# Substitutions in a nanobody against a ferritin-like protein

The target was a ferritin-like domain-containing protein from Acidobacteriota: MSQQPAESAESLNTLLRAELAAVVAYQRALRSLDGRLDDDSEQVVGFAAGHQQSVAALQGCIRTLGGVPAARPGTPWSSFILLRDELSVQQLLDAEECGLADYEASLPSFDGEVRELVELELIPRQRQHVTALSRILIDICGV

The starting binder was a nanobody, numbered here sequentially rather than by an antibody scheme: QVQLQESGGGLVQPGGSLRLSCAASGTYFELSDMGWYRQAPGKERELVASIELLGDTDYAESVEGRFTISRDNVKNTLYLQMNSLKPEDTAMYYCRDLLFDSWGQGTQVTVSS

Co-folded model of the target and the binder:
């Protein structure tokens, strides 16, 4: 059913570590895209800003539950060892899809305001990133 | 483009305090590593403090324990709190965006009796 506050805080910290890794991945992506398309760079900044918002929301929720927010990224699918030529729109999309799946898998464990945060703010933001990156990838491939 | 503007410098007595601010404009502040540098007359510009995008900080040995770097990603502002100032801290202080290697114009700090 529902988790106790300490268990919820630890589950949220796992999600927070993934979001911190996403912010780092997007910083690396900005370096990689700097010489490409200016419109794509602005969308990437938007995605990075979205992950910063998710970090702030998770940190606040964890503190409200009496937990200590994680300060460092984890090593999930959403964090990458960046080789400049290999960090692509496809890799960002794959990482965003993994992050969305992680949120969806965790949702049944939450209730109350924690569940509302995940279901109504974090998942929709993550899904918007997936949709937007899918469209960018289609445009690059000419389909 | 990133544009950086420092403020908060001035004249202060030894042992005093100042807080420098660096207002950033542009699309990348919250994703950049940032730093404060200083240059005294006739000397090379040196790193004073840096802060990574996730908040990890580093300090020059000469200022550690006296200076504190911080950032406010909502206001796009970098700060340097300088306590226990010494005459040796007299310099022009510069804000730097380490992602795009952009510099501010500088703000003068003068510590003298």
């Amino acid at each position: 059913m529902s988790q106790q506050p300490a268990e919820s805080a630890e589950s949220l910290n796992t999600l927070l570590r993934a979001e911190l890794a996403a912010v780092v991945a997007y910083q690396r992506a900005l370096r990689s895209l700097d010489g490409r398309l200016d419109d794509d760079s602005e969308q990437v900044v938007g995605f990075a800003a979205g992950h910063q918002q998710s970090v702030a929301a998770l940190q606040g929720c964890i503190r409200t539950l009496g937990g200590v927010p994680a300060a460092r990224p984890g090593t999930p699918w959403s964090s990458f060892i960046l080789l400049r030529d290999e960090l692509s729109v496809q890799q960002l999309l794959d990482a965003e899809e993994c992050g969305l799946a992680d949120y969806e898998a965790s949702l049944p464990s939450f209730d109350g305001e924690v569940r509302e945060l995940v279901e109504l703010e974090l998942i929709p933001r993550q899904r918007q990133h997936v949709t937007a990156l899918s469209r960018i990838l289609i445009d690059i491939c000419g389909v | 483009q990133v544009q950086l503007q420092e403020s908060g410098g001035g004249l202060v007595q030894p042992g005093g305090s100042l807080r420098l601010s660096c207002a950033a404009s542009g699309t990348y502040f919250e994703l950049s590593d940032m730093g404060w540098y200083r240059q005294a007359p006739g000397k090379e510009r040196e790193l004073v403090a840096s802060i990574e995008l996730l908040g990890d900080t580093d300090y020059a040995e000469s200022v550690e324990g006296r200076f504190t770097i911080s950032r406010d990603n909502v206001k796009n502002t970098l700060y340097l709190q300088m306590n226990s100032l010494k005459p040796e801290d007299t310099a022009m202080y510069y804000c730097r965006d380490l992602l795009f290697d952009s510099w501010g114009q500088g703000t003068q700090v003068t510590v003298s009796s």

The site was largely helical, mixing the target's nonpolar V23, V45 and A48 with its polar Q27, R31 and Q52. In the binder's CDR1 loop, Y28 and L31 rested on target V45 and A48, while E30 and L31 made backbone hydrogen bonds to target Q52 and Q27. CDR2 contributed L53, L54 and D56, and CDR3 placed L99 against target R31.

All structures and outcomes here are computed predictions, untested by experiment.

## Round 1: L53A

With L53A in CDR2, the nanobody was predicted to bind worse. Leucine had lain against target V23 and Q27, and the variant had no reliable placement. Alanine probably gave up that packing without offering a polar interaction in return. The starting design was retained.

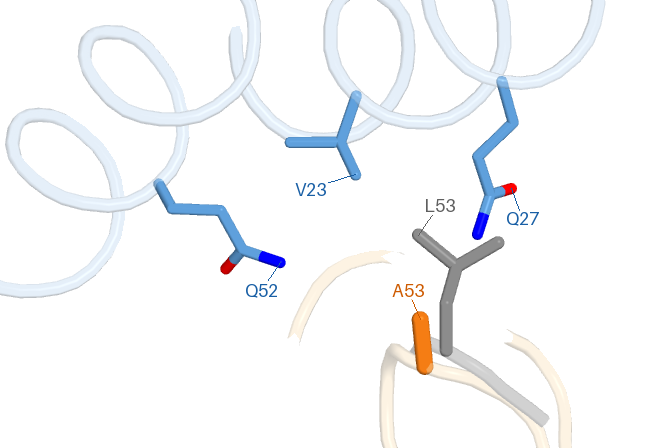
L53A near target V23, Q27 and Q52, with the old side chain gray, the new one orange and target residues blue. In every panel, a dashed line is a polar contact in that particular model; the text goes by what most predictions agree on, which may be fewer bonds.

## Round 2: L31V and D56Y

Together, L31V in CDR1 and D56Y in CDR2 came out ahead in the prediction and were carried forward. The shorter valine kept the backbone hydrogen bond to target Q27 and touched A49 as well as A48, a surface plausibly suited to a compact side chain. Tyrosine replaced a salt bridge to target R72 with packing. Binder E30 lost its backbone bond to target Q52, and binder L53 its contact with target Q27. Neither substitution could be credited alone.

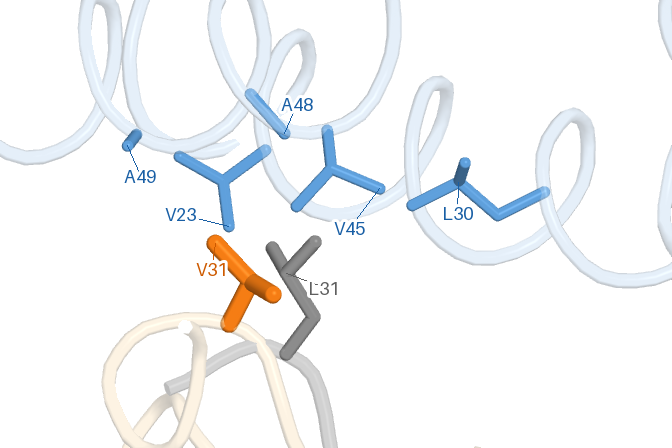
L31V among target V23, L30, V45, A48 and A49.

## Round 3: D33P and L53S

Pairing D33P in CDR1 with L53S gave a design predicted to bind better, which became the best design so far. Proline gave up aspartate's hydrogen bond to target Q27, only grazing that residue. Serine exchanged leucine's packing on target V23 and Q52 for hydrogen bonds to Q27 and Q52, whose amides are natural partners for a hydroxyl.

Binder E30 also regained its backbone bond to target Q52, and binder L54 gained contact with that glutamine while leaving target L20. The reorganized polar network may explain the gain, although the substitutions were not separated.

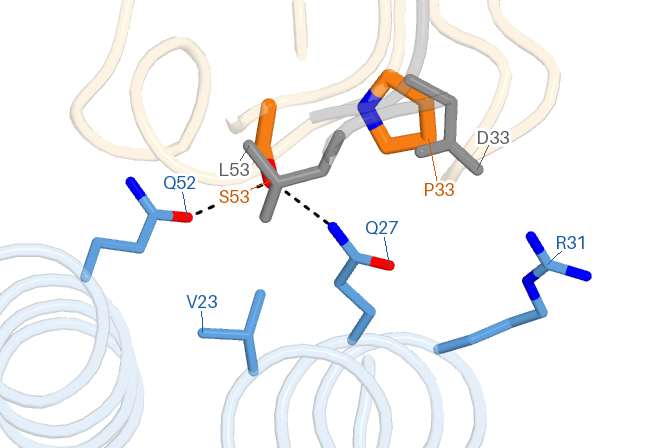
L53S and D33P with target V23, Q27, R31 and Q52.

## Round 4: L98G

L98G in CDR3 fell far behind in the prediction and was dropped. Both residues merely brushed target R31, yet binder E30 and V31 lost their backbone bonds to target Q52 and Q27. Leucine may have supported the loop arrangement in a way that flexible glycine could not.

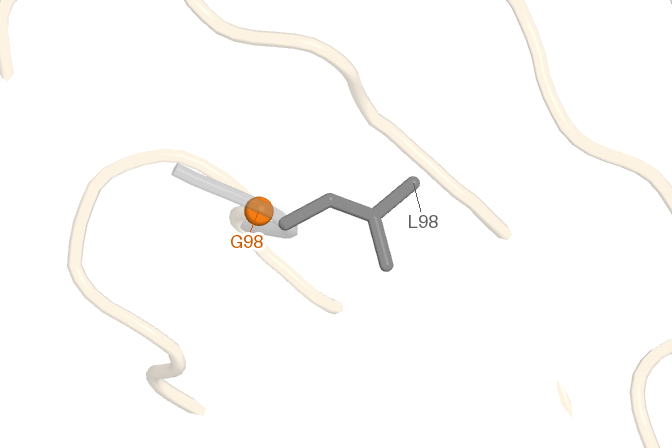
L98G, with the old binder laid onto the new pose and no target residue close enough to draw.

## Round 5: P33L and S53F

The variant carrying P33L and S53F was predicted to bind far worse and was set aside. It had no dependable pose. Phenylalanine could not reproduce serine's hydrogen bonds to target Q27 and Q52, and leucine added bulk where proline had scarcely met target Q27. Either could have been responsible.

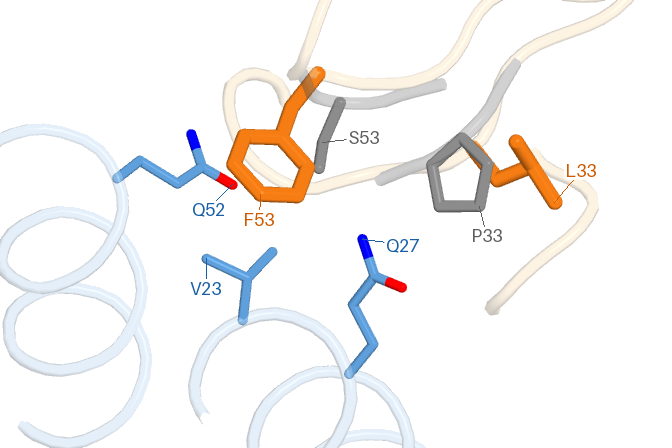
S53F and P33L laid onto the earlier design's pose, beside target V23, Q27 and Q52.

## Round 6: V31L and S53W

V31L with S53W also came out far behind in the prediction, and neither was kept. No convincing complex emerged. Valine had fitted against target V45, A48 and A49, and serine had bridged the target's two glutamines, so enlarging both may have crowded the interface.

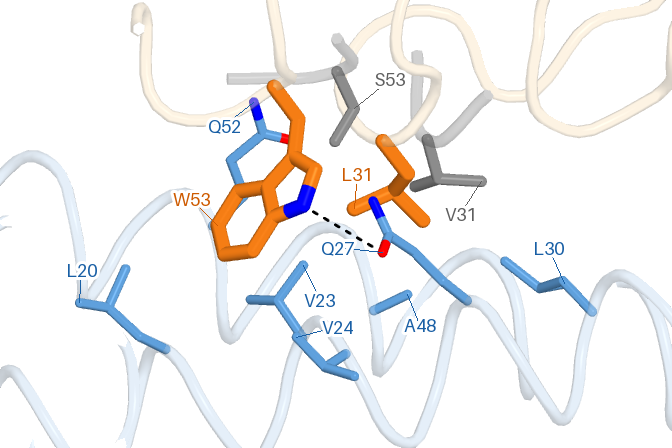
V31L and S53W near target V23, Q27, L30, A48 and Q52.

## Round 7: V31L

On its own, V31L was predicted to bind far worse, so valine stayed. Leucine preserved the backbone bond to target Q27 and packing on V45 and A48, but lost target A49 while reaching L30 and Q52. Binder Y28 gained contact with target L30, and binder L99 lost target R31. This reversal isolated valine's advantage in this design: the longer side chain probably shifted the binder at a cost that new contacts did not repay.

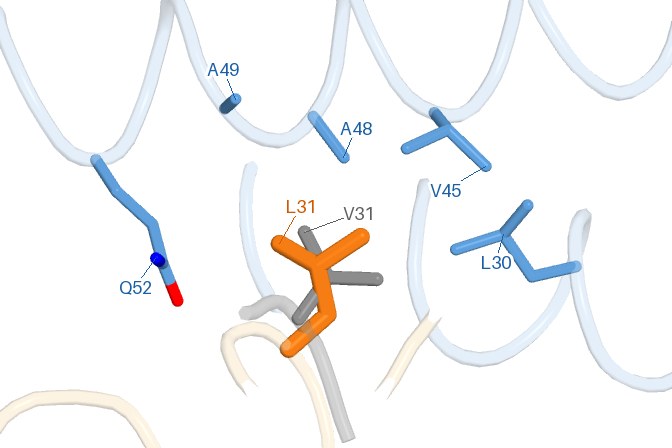
V31L among target L30, V45, A48, A49 and Q52.

## Round 8: S53R and L98D

The prediction put S53R with L98D far behind, and the pair was discarded. The binder could not be placed with confidence. Arginine may have been too long for serine's place between target Q27 and Q52, while aspartate removed the leucine suspected of supporting the loops.

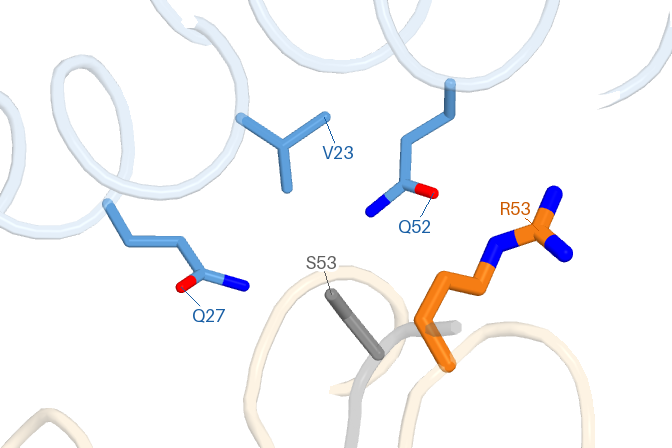
S53R beside target V23, Q27 and Q52.

## Round 9: E52D

E52D in the binder's CDR2 was predicted to bind better and joined the best design so far. It shortened the side chain next to binder S53 while keeping its negative charge. Neither residue touched the target consistently, so the contacts did not explain the gain.

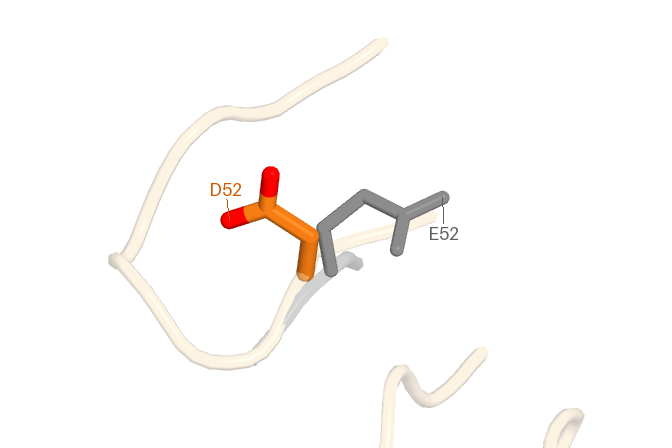
E52D, with no target residue close enough to draw.

## Round 10: S53Y and Y56S

Combining S53Y and Y56S left the variant far behind in the prediction, and it was abandoned. Binder S53 had hydrogen-bonded to target Q27 and Q52, and binder Y56 by now to target Q59; afterwards no pose was trustworthy. Tyrosine has a hydroxyl, but its ring probably held that group too far out to replace serine's.

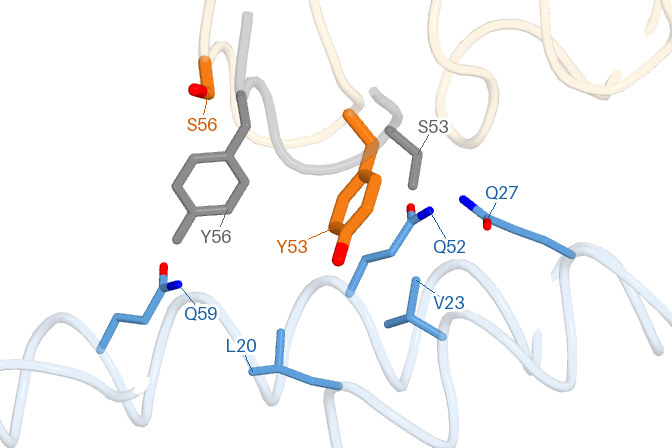
S53Y and Y56S with target L20, V23, Q27, Q52 and Q59.

## Round 11: E30D and V31Q

The CDR1 substitutions E30D and V31Q were predicted to make binding far worse and were not adopted. The original residues had made backbone bonds to target Q52 and Q27, whereas the variant's placement was uncertain. Long, polar glutamine was probably a poor match for target V45, A48 and A49, though shortening binder E30 may also have mattered.

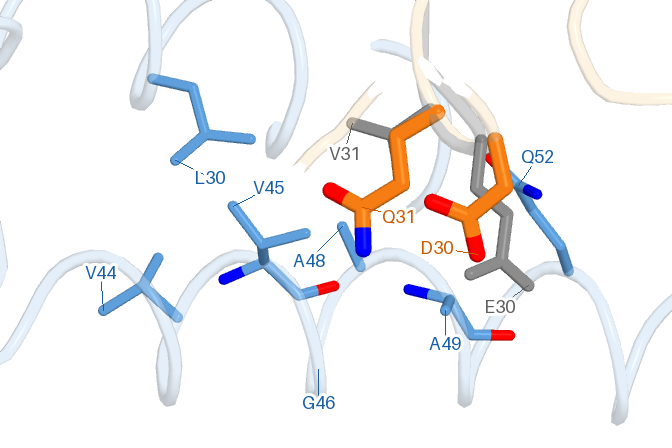
V31Q and E30D laid onto the earlier design's pose, near target V45, A48, A49 and Q52.

## Round 12: V31L and S53L

With V31L and S53L, the design came out far behind in the prediction and was rejected. No clear binding mode remained. Restoring these starting residues combined the unfavorable leucine of round 7 with loss of the hydroxyl that bonded to target Q27 and Q52.

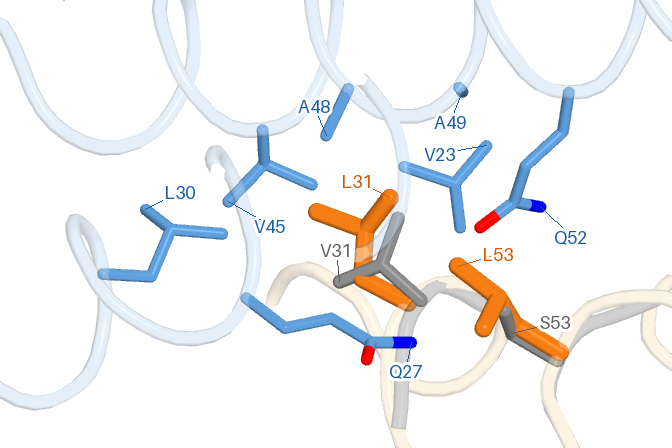
V31L and S53L laid onto the earlier design's pose, near target Q27, V45, A48, A49 and Q52.

## Round 13: Y56N

Y56N in CDR2 came out ahead in the prediction and was kept. Tyrosine's hydrogen bond to target Q59 disappeared, and the smaller asparagine found no steady partner. That bond was apparently dispensable, but the contacts left the improvement unexplained.

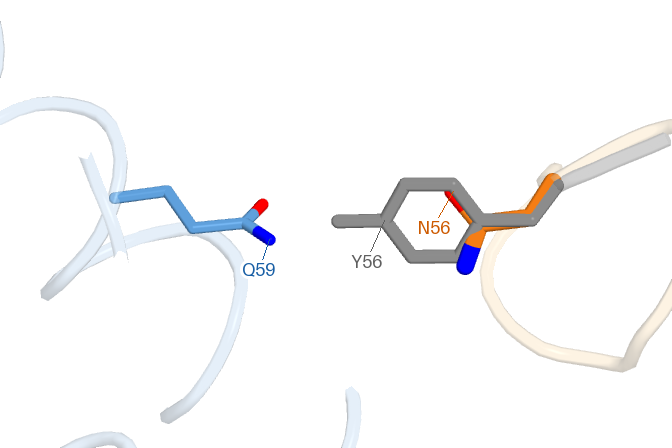
Y56N beside target Q59.

## Round 14: Y28T and L54Q

Y28T in CDR1 with L54Q in CDR2 was predicted to bind far worse, leaving the best design so far unchanged. Tyrosine had covered target L30 and V45, and leucine target V23, Q52 and V55. The variant lacked a reliable pose, perhaps because a smaller residue and a more polar one covered these mostly nonpolar patches poorly.

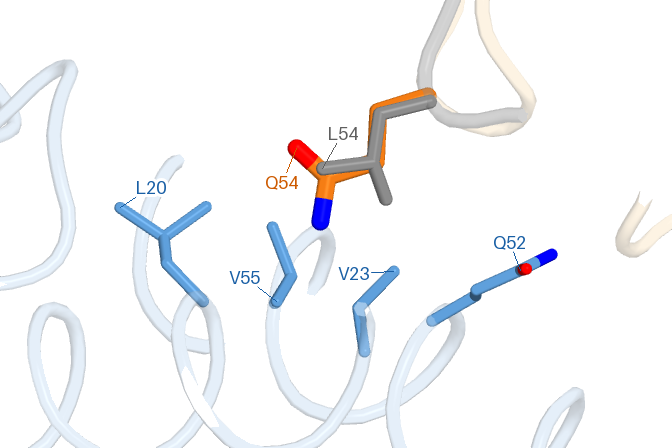
L54Q laid onto the earlier design's pose, near target L20, V23, Q52 and V55.

## Round 15: E30W and P33H

E30W and P33H landed far behind in the prediction and were dropped. Binder E30 had touched target A49 and made a backbone bond to target Q52, while proline skimmed target Q27. Two aromatic side chains may have overfilled this part of CDR1, but no credible pose was available to show how.

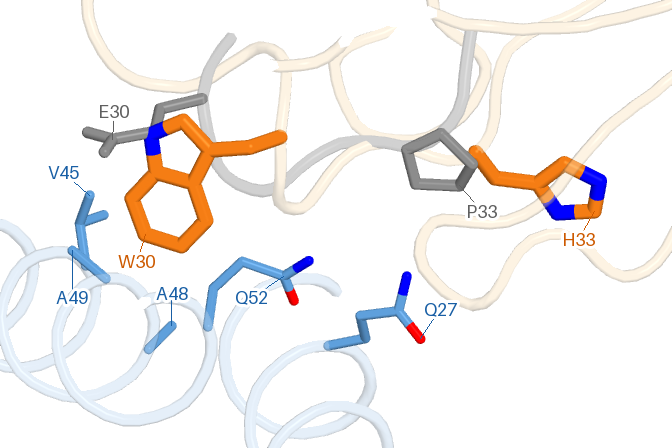
E30W and P33H with target Q27, V45, A48, A49 and Q52.

## Round 16: T27G and L99F

A variant with T27G in CDR1 and L99F in CDR3 was predicted to bind far worse and was not retained. Threonine had rested on target E42, and leucine on target Q27 and R31; the new placement was unresolved. Glycine may have loosened CDR1, or the rigid phenyl ring may have fitted poorly.

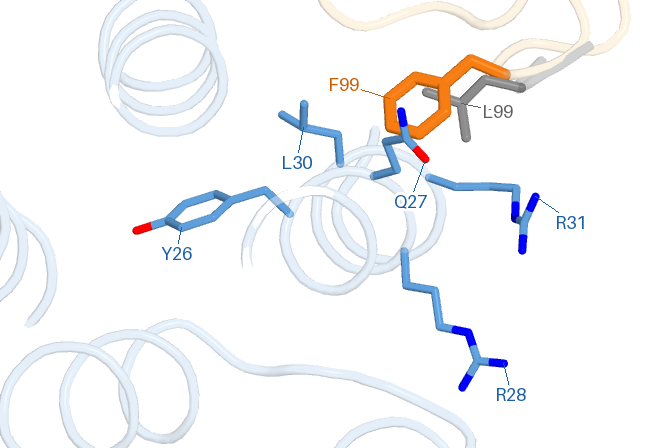
L99F laid onto the earlier design's pose, near target Y26, Q27, R28, L30 and R31.

## The design with L31V, D33P, E52D, L53S and D56N

The best design overall came from round 13: QVQLQESGGGLVQPGGSLRLSCAASGTYFEVSPMGWYRQAPGKERELVASIDSLGNTDYAESVEGRFTISRDNVKNTLYLQMNSLKPEDTAMYYCRDLLFDSWGQGTQVTVSS

It was predicted to bind far better than the starting nanobody, with a confidently modelled interface.

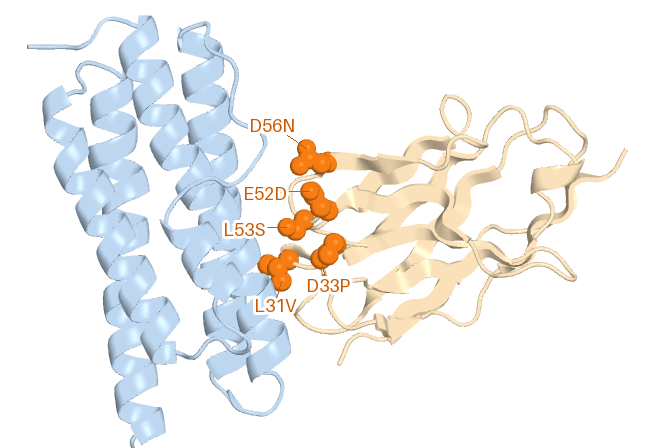
The final complex, with the target pale blue, the binder pale orange and side chains that differ from the start as orange spheres.

## What the target wants from a binder

The predictions favored two small binder residues at the center: V31 against target V45, A48 and A49, and S53 hydrogen-bonding to target Q27 and Q52. Backbone bonds involving binder E30 and V31 engaged the same glutamines. Larger hydrophobic binder residues surrounded them, with Y28 on target L30 and V45, L54 on target V23 and V55, and L99 and F100 around target R31.

Away from close contact, the predictions favored binder L98, D52 and N56, while P33 was gained only alongside S53. They disfavored leucine in place of V31, alanine at 53 and glycine at 98. Every variant that replaced S53 or P33 with something bulkier also fell far behind in the prediction, although each carried a second substitution.